# Nanobody mutations against a Streptosporangiales DNA-binding protein

The target is a DNA-binding protein from Streptosporangiales, possibly a single domain of it.

Target sequence: MPARRLVTALVRPPLRLDAGRVHGPGLPPPVVAAVDRLRAELAEAPFRAPTADRLGELGLTPPVLAVAERAGTILRLPGDIVLLPGADRAALRVLHDLPQPFTVGRAREALDAPRRVTIALLEHLHRQGRTERLPEGHRVPEDEQPGD

Starting nanobody, numbered sequentially along the chain: QVQLVESGGGLVQTGGSLRLSCAASGRTNILGVMGWFRQAPGKEREFVSSIQLFEGNTFYANSVKGRFTISRDNAKNTVYLQMNSLKAEDTAVYYCAAVFVIPLNPRAPSEYTYWGQGTQVTVSS

A model of the two together, with the target as the first chain:
């Protein structure tokens, strides 16, 4: 693993950003508009990622998605799953509240998400070490609990 | 969907204290951040404070640091704003706001999905 000597010095808190003097280029207007439409789409159903056809209708084409992802304005998962930033942490909180271990079916119900999105979120969290796979399902380890 | 209801506003003298409450109901387990904004007559709505419900991190506008404290009661799905050493310039309608993901810019009202109706705080003298 790389040494930690640069991590502390490279903290970039949003608290230092000047609203009129952002340290970095502003997003192109088409990207902003598309991300705004995505935010509206997911406002009350944060885990119901749009289908591929719907992403096109919202203007979230592959070039737009690449720019938005680089800017941190979307969360992109394998299988063309597009969610808002922090949806993975929100999902972890929901999964933590389930009886452990849990099945994909139970997770899908709790997230109110399509099965494809549920699987993508679980795979993502597993790769991050935030959930474990077991013969009987999945679990959130105690040391990953969100603070209560 | 989430509903937010503020309470605790009122009239108080300069130097006094007041505690605002914001009760969340509905699908509250997906909320990531709650916070407070305020709007005085003739002014833009401005950020006051926010709390990351998961991590416990708190943020404050410079104008309220050291005087206001945001906190959360997980059992009640409620956040509080304890306002001490109140000044005339704190007079405003205070709005509770919430969103399920951590905002890139917590000061921007556009980052928040859910809003309460507002509660009036008036600081006299």
């Amino acid at each position: 693993m790389p040494a930690r000597r640069l991590v502390t010095a490279l903290v970039r808190p949003p608290l230092r950003l000047d609203a009129g003097r952002v340290h970095g280029p502003g997003l192109p207007p088409p990207v902003v508009a598309a991300v705004d439409r995505l935010r509206a789409e997911l406002a009350e159903a944060p885990f119901r990622a749009p289908t591929a056809d719907r992403l096109g209708e919202l203007g979230l084409t592959p070039p737009v998605l690449a720019v938005a992802e680089r800017a941190g304005t979307i969360l992109r998962l394998p299988g063309d799953i597009v969610l808002l930033p922090g949806a993975d942490r929100a999902a972890l909180r929901v999964l933590h509240d389930l009886p452990q271990p849990f099945t994909v079916g139970r997770a899908r119900e709790a997230l109110d998400a399509p099965r494809r999105v549920t699987i993508a979120l679980l795979e993502h969290l597993h790769r991050q070490g935030r959930t474990e796979r077991l013969p009987e399902g999945h679990r959130v380890p105690e040391d990953e609990q969100p603070g209560d | 969907q989430v509903q937010l209801v503020e309470s605790g506003g009122g009239l108080v003298q300069t130097g006094g204290s007041l505690r605002l409450s914001c009760a969340a109901s509905g699908r509250t387990n997906i909320l990531g951040v709650m916070g407070w904004f305020r709007q005085a007559p003739g002014k833009e709505r401005e950020f006051v404070s926010s709390i990351q419900l998961f991590e416990g991190n708190t943020f404050y506008a410079n104008s309220v640091k050291g005087r206001f404290t945001i906190s959360r009661d997980n059992a009640k799905n409620t956040v509080y704003l304890q306002m001490n050493s109140l000044k005339a310039e704190d007079t405003a309608v205070y709005y509770c706001a919430a969103v399920f993901v951590i905002p890139l810019n917590p000061r921007a009202p556009s980052e928040y999905t859910y809003w309460g109706q507002g509660t009036q705080v008036t600081v006299s003298s």

None of these nanobodies has been made or assayed, so every structure and binding effect is a prediction.

## CDR3 and the neighboring loops

The first mutant, E111→I/Y114→D, ranks lower than the starting nanobody, which remains the parent. In the parent's CDR3, E111 forms a salt bridge with target R39, on a helix, while Y114 only grazes target A43 and E44. The mutant cannot be placed reliably on the target. Isoleucine cannot pair with arginine as a carboxylate does, so losing the bridge is a plausible cause, although the new aspartate could also be unwelcome near target E44.

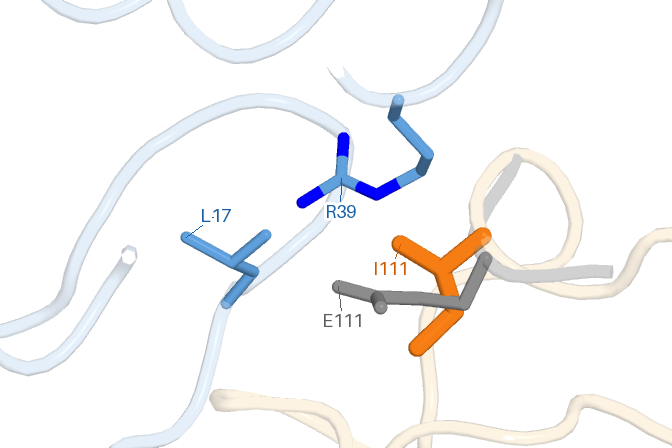
E111→I beside target L17 and R39, with the old side chain in gray, the new one in orange and target residues in blue. Dashes in these pictures mark polar contacts in a single prediction; some don't hold up in repeat predictions, and the text doesn't count them.

With R27→E in CDR1, predicted affinity falls. The parent's arginine lightly touches target F47, A110 and L111, and the glutamate version has no dependable binding mode. Such faint contacts explain little, though the charge reversal may matter.

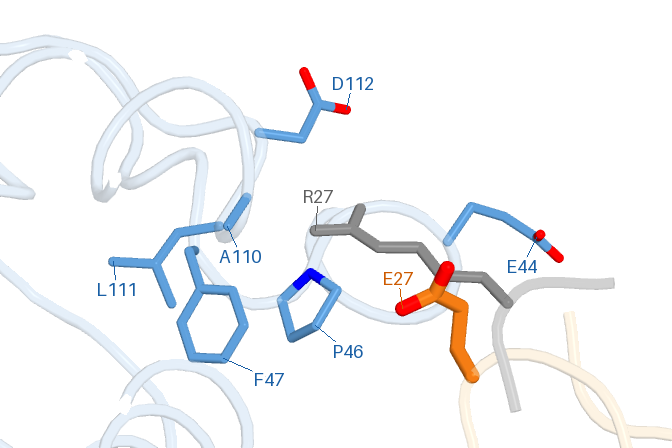
R27→E with target E44, F47, A110, L111 and D112.

F100→Y/L104→I, both in CDR3, is predicted to be neutral and is not carried forward. Binder F100 lies against target L42, A43, P46 and L84. Tyrosine keeps the packing with A43, P46 and L84 and hydrogen-bonds to the L42 backbone, while isoleucine at 104 rests on target T73 as leucine does. The nanobody shifts, bringing its N29 against target V94. These conservative swaps seem to preserve what the old side chains supply.

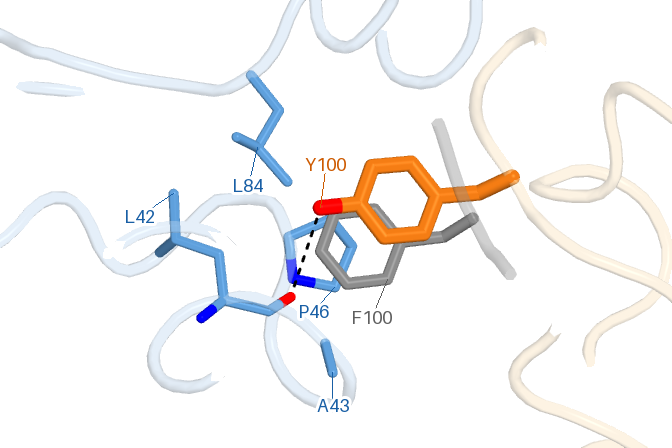
F100→Y among target L42, A43, P46 and L84.

Computed binding goes down with E55→W in CDR2. The glutamate lies along target R89 and forms a salt bridge with it, whereas the mutant yields no convincing complex. Tryptophan can stack on arginine in principle, but here it apparently cannot replace the charge pair.

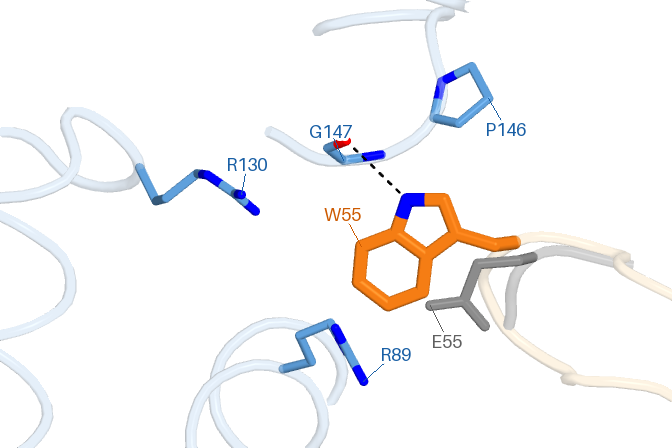
E55→W near target R89, R130, P146 and G147.

F100→G is predicted to be deleterious. Glycine removes the whole ring that covers target L42, A43, P46 and L84, and the nanobody's placement becomes uncertain. This nonpolar patch probably needs a substantial side chain, and glycine may also loosen CDR3.

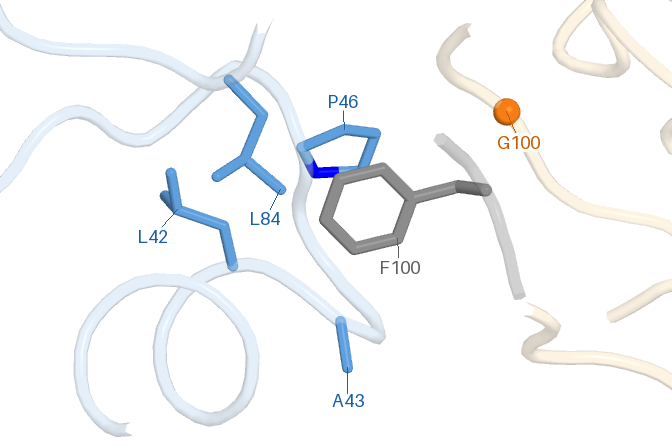
F100→G with target L42, A43, P46 and L84.

## CDR1 and its surroundings

R27→F ranks lower than the parent. The arginine's glancing contacts with target F47, A110 and L111 give way to a complex too uncertain to interpret. Since both an acid and an aromatic ring do worse here, arginine's charge or flexible reach may contribute more than its contacts suggest.

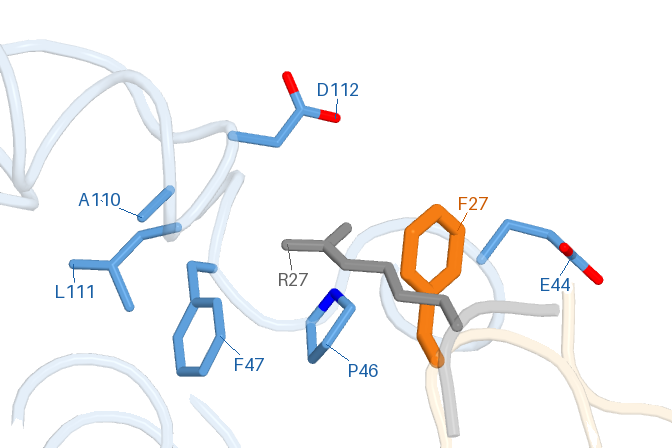
R27→F near target P46, F47, A110 and L111.

For N29→Y/T113→I, the predicted effect is negative. In the parent, CDR1 residue N29 brushes target R93, V94 and D97, and CDR3 residue T113 sits against target A43. No trustworthy arrangement emerges for the mutant. Both replacements are bulkier and less polar, but their effects cannot be separated.

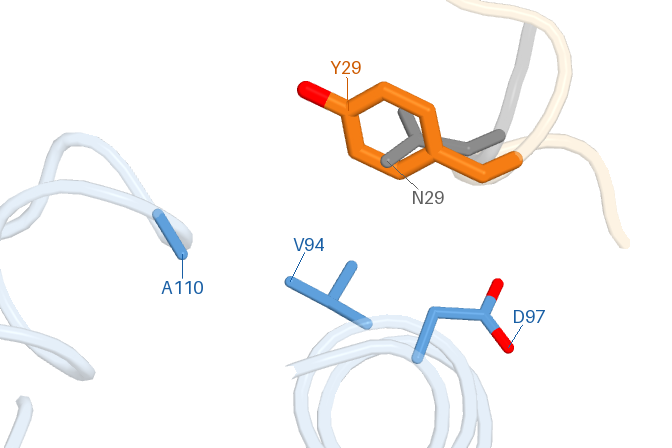
N29→Y with target V94, D97 and A110.

I30→V/F100→Y leaves predicted affinity about the same, so the parent stays. Binder I30 only skims target P46, A90 and V94, whereas the smaller valine packs against target F47 and makes a backbone hydrogen bond to target R93. Tyrosine at 100, meanwhile, retains only target P46 from the phenylalanine's patch. A gain in CDR1 may be offsetting a loss in CDR3.

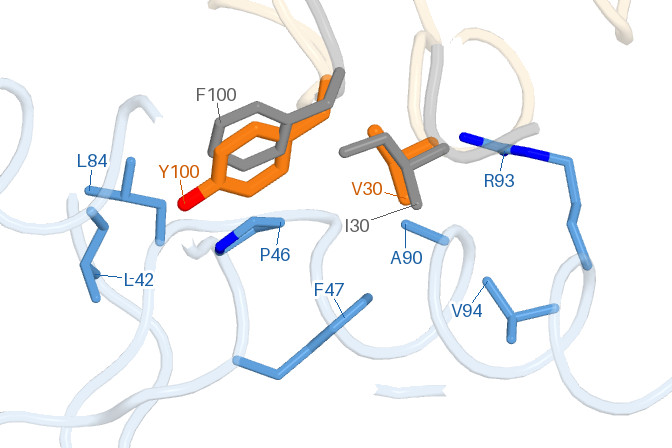
I30→V/F100→Y with target L42, P46, F47, L84 and R93.

L53→E, in neighboring CDR2, ranks level with the parent and is not kept. Leucine has no consistent contact, and glutamate just reaches target R93 without forming a salt bridge. Binder N29 and I30 settle against target V94 and F47, respectively, to no net benefit. Merely placing opposite charges near each other seems insufficient.

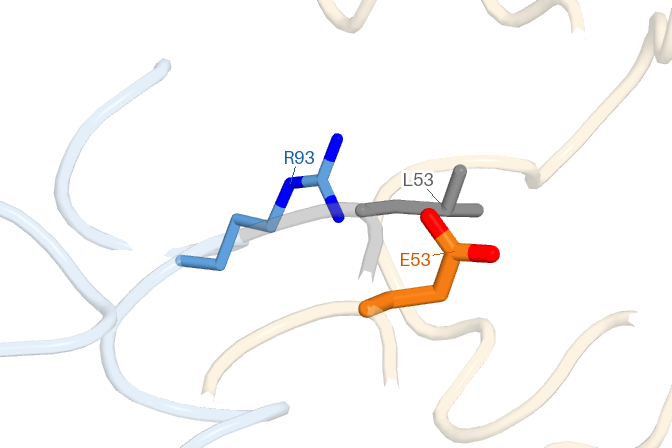
L53→E beside target R93.

With N29→R/I30→A, predicted affinity rises, and this mutant becomes the parent. Where asparagine only grazes the target helix, R29 lies across V94 and D97 and forms a salt bridge with D97, despite the like charge of target R93 nearby. Alanine at 30 trades isoleucine's faint contacts for packing against target F47.

The nanobody also repositions: its F100 gains target E44 and leaves L84, and its V101 loses target P85. The salt bridge is an attractive explanation, but the smaller residue at 30 may also help CDR1 settle.

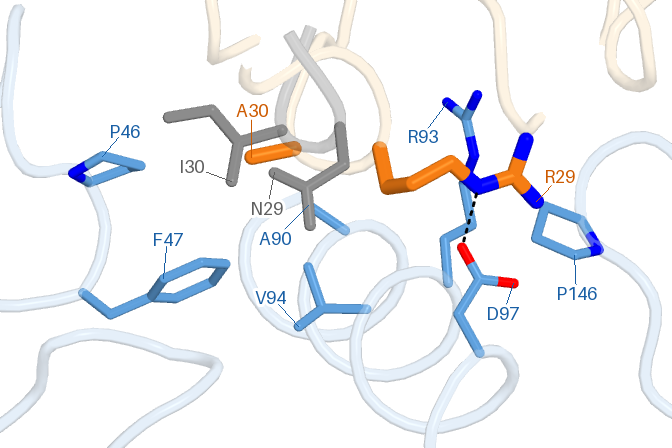
N29→R/I30→A with target F47, R93, V94 and D97.

## The loops around target L84 to R89

Computed binding goes down sharply with F54→M/F100→Y. In the new parent, CDR2 residue F54 rests on target R89, and F100 on target E44 and P46. The mutant has no credible docking arrangement. Tyrosine at 100 appears in neutral mutants above, which casts suspicion on losing the flat ring at 54. However, the parent has since changed, and neither mutation is tested alone.

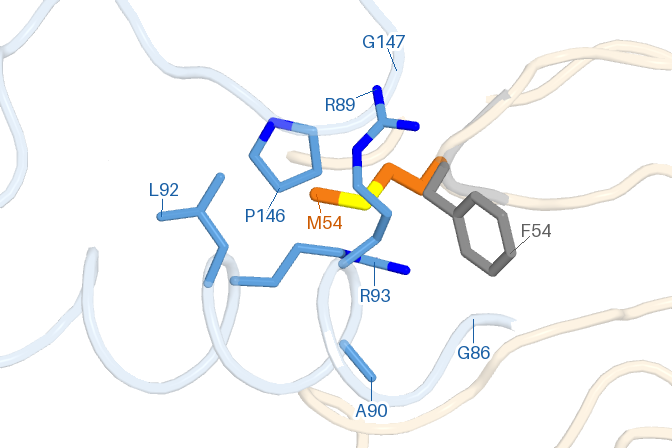
F54→M, overlaid on the parent's pose, with target R89, R93 and P146.

E55→Y/I102→L ranks lower. Tyrosine packs against target R89 and hydrogen-bonds to it, but the salt bridge is gone. In CDR3, I102 only brushes target P85 and G86, whereas L102 makes a backbone-to-backbone hydrogen bond with P85. The nanobody moves, and its framework residue N74 gains a hydrogen bond to target D148. As with tryptophan at 55, the missing charge is a likely cost, here apparently outweighing the new hydrogen bonds.

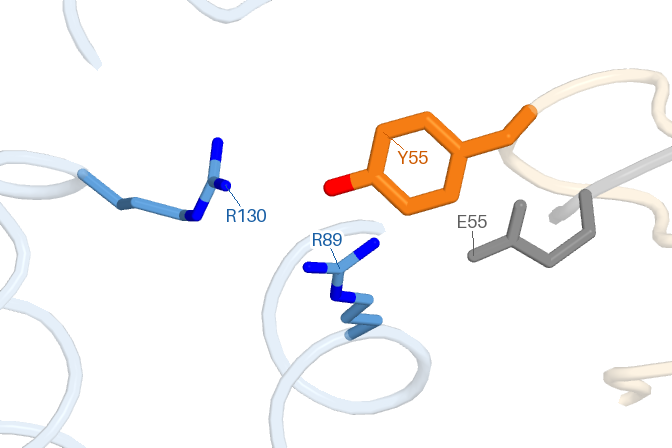
E55→Y beside target R89 and R130.

T28→D/I102→N is predicted to be strongly deleterious. The parent's T28, in CDR1, makes marginal contact with target R93, as its I102 does with target P85 and G86. The mutant cannot be positioned with confidence. These light contacts do not explain so large a drop, and either mutation could be responsible.

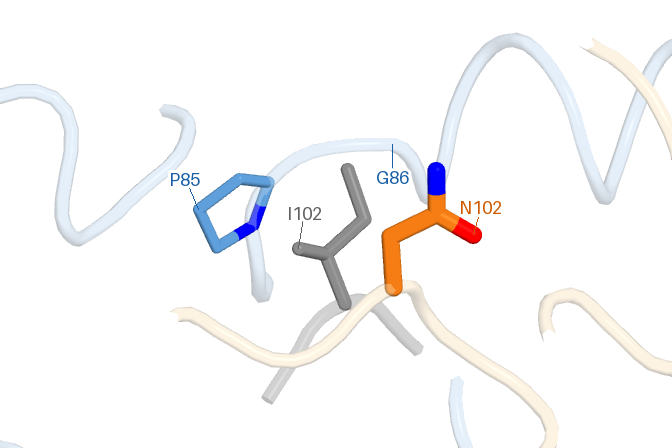
I102→N next to target P85 and G86.

V101→Y in CDR3 ranks far higher and becomes the parent. Valine contacts only target L84, while tyrosine spans L84 and R39. The binding orientation adjusts, and binder I102 now packs against target G86 and forms a backbone-to-backbone hydrogen bond with target P85. The gain belongs to this single mutation, probably because a broad ring suits both leucine and arginine and helps seat the adjacent backbone.

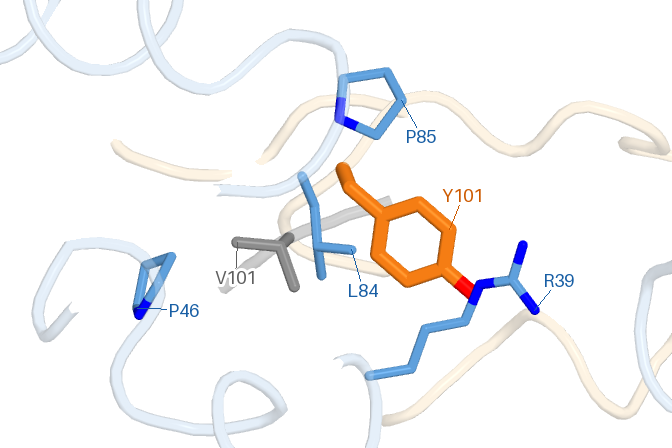
V101→Y among target R39, P46, L84 and P85.

## CDR1 and CDR3 along target L84 to D97

Predicted affinity falls steeply with R29→N/Y101→L. Asparagine gives up the salt bridge to target D97 and only skims that helix. Leucine packs against target P46, L84 and A87 but misses R39. As the nanobody shifts, its T113 gains target A43, its A30 loses target F47, and its I102 loses both the P85 hydrogen bond and the G86 contact. Either mutation could account for much of the drop.

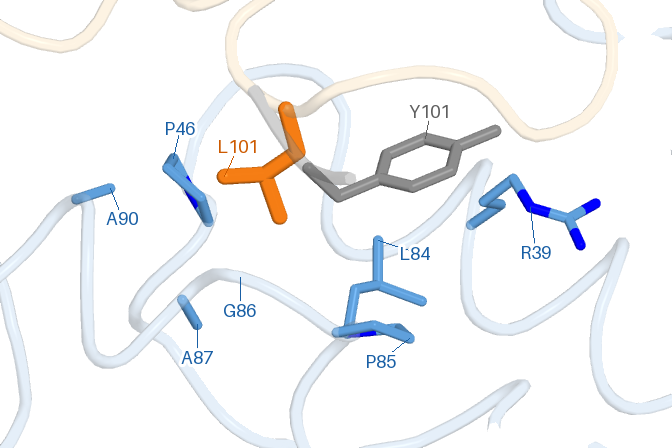
Y101→L with target R39, P46, L84 and A87.

R29→E has a strongly negative predicted effect. The parent's arginine lies along target R93, V94 and D97 and pairs with D97, while the glutamate version finds no reliable fit. Target R93 might seem to invite an acid, but the result suggests that D97 is the partner that counts, and glutamate would repel it.

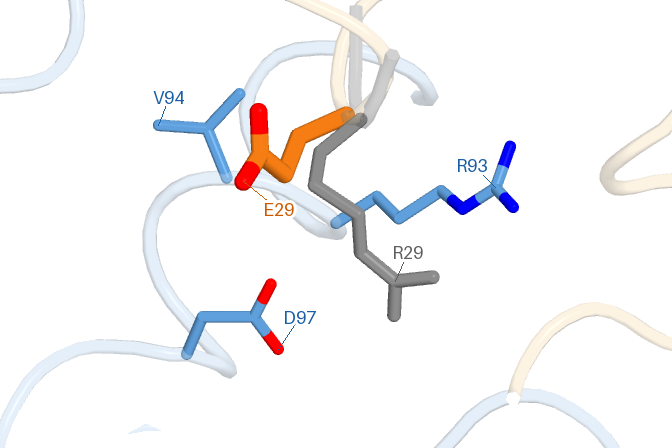
R29→E, overlaid on the parent's pose, with target R93, V94 and D97.

With G32→V/R107→A, computed binding goes up, and both mutations are kept. Glycine at CDR1 position 32 has no lasting contact, whereas valine rests on target G86, and binder I102 adds packing against target P85. CDR3 position 107 makes no steady contact as either arginine or alanine. Valine plausibly fills space beside the target's glycine, though an indirect contribution from R107→A cannot be excluded.

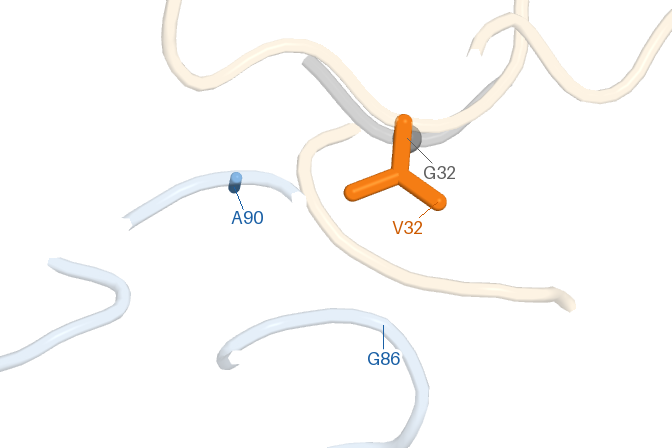
G32→V, with the previous binder overlaid on the new pose, near target G86 and A90.

## The interface as a whole

The best design carries N29→R/I30→A/G32→V/V101→Y/R107→A. It ranks far higher than the starting nanobody, and its interface is predicted with confidence.

Final sequence: QVQLVESGGGLVQTGGSLRLSCAASGRTRALVVMGWFRQAPGKEREFVSSIQLFEGNTFYANSVKGRFTISRDNAKNTVYLQMNSLKAEDTAVYYCAAVFYIPLNPAAPSEYTYWGQGTQVTVSS

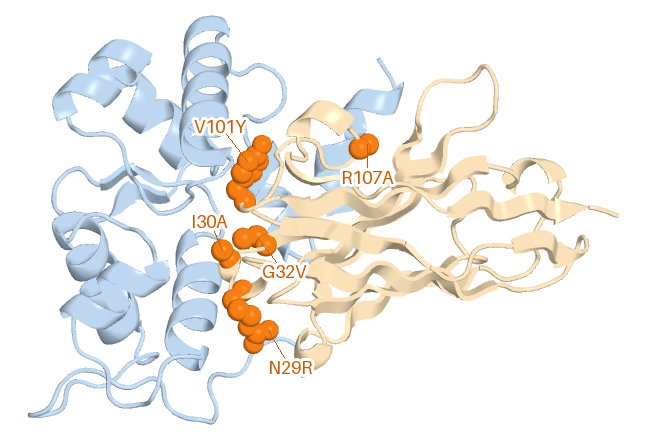
The final complex, with the target in pale blue, the nanobody in pale orange and the side chains that differ from the start as orange spheres.

The predictions favor a binder that combines specific charge pairs with aromatic packing. Binder R29 pairs with target D97, E55 with target R89, and E111 with target R39. The clearest single gain is tyrosine at 101, which spans target R39 and L84, next to the I102 backbone bond with target P85. A ring at 100 covers target E44 and P46, and binder F54 lies against target R89, R93 and P146.

In CDR1, the predictions favor keeping R27, which ends up against target F47 and hydrogen-bonded to the L111 backbone. Compact nonpolar residues at 30 and 32 appear to suit target F47 and G86, although the evidence comes only from paired mutations.

The changes to avoid, by these predictions, are reversing the charge at binder positions 27 or 29, putting aromatics in place of R27 or E55, and stripping the side chain from 100. Replacing binder F54 or E111, or making 102 polar, also looks risky, though none of those changes is tested on its own.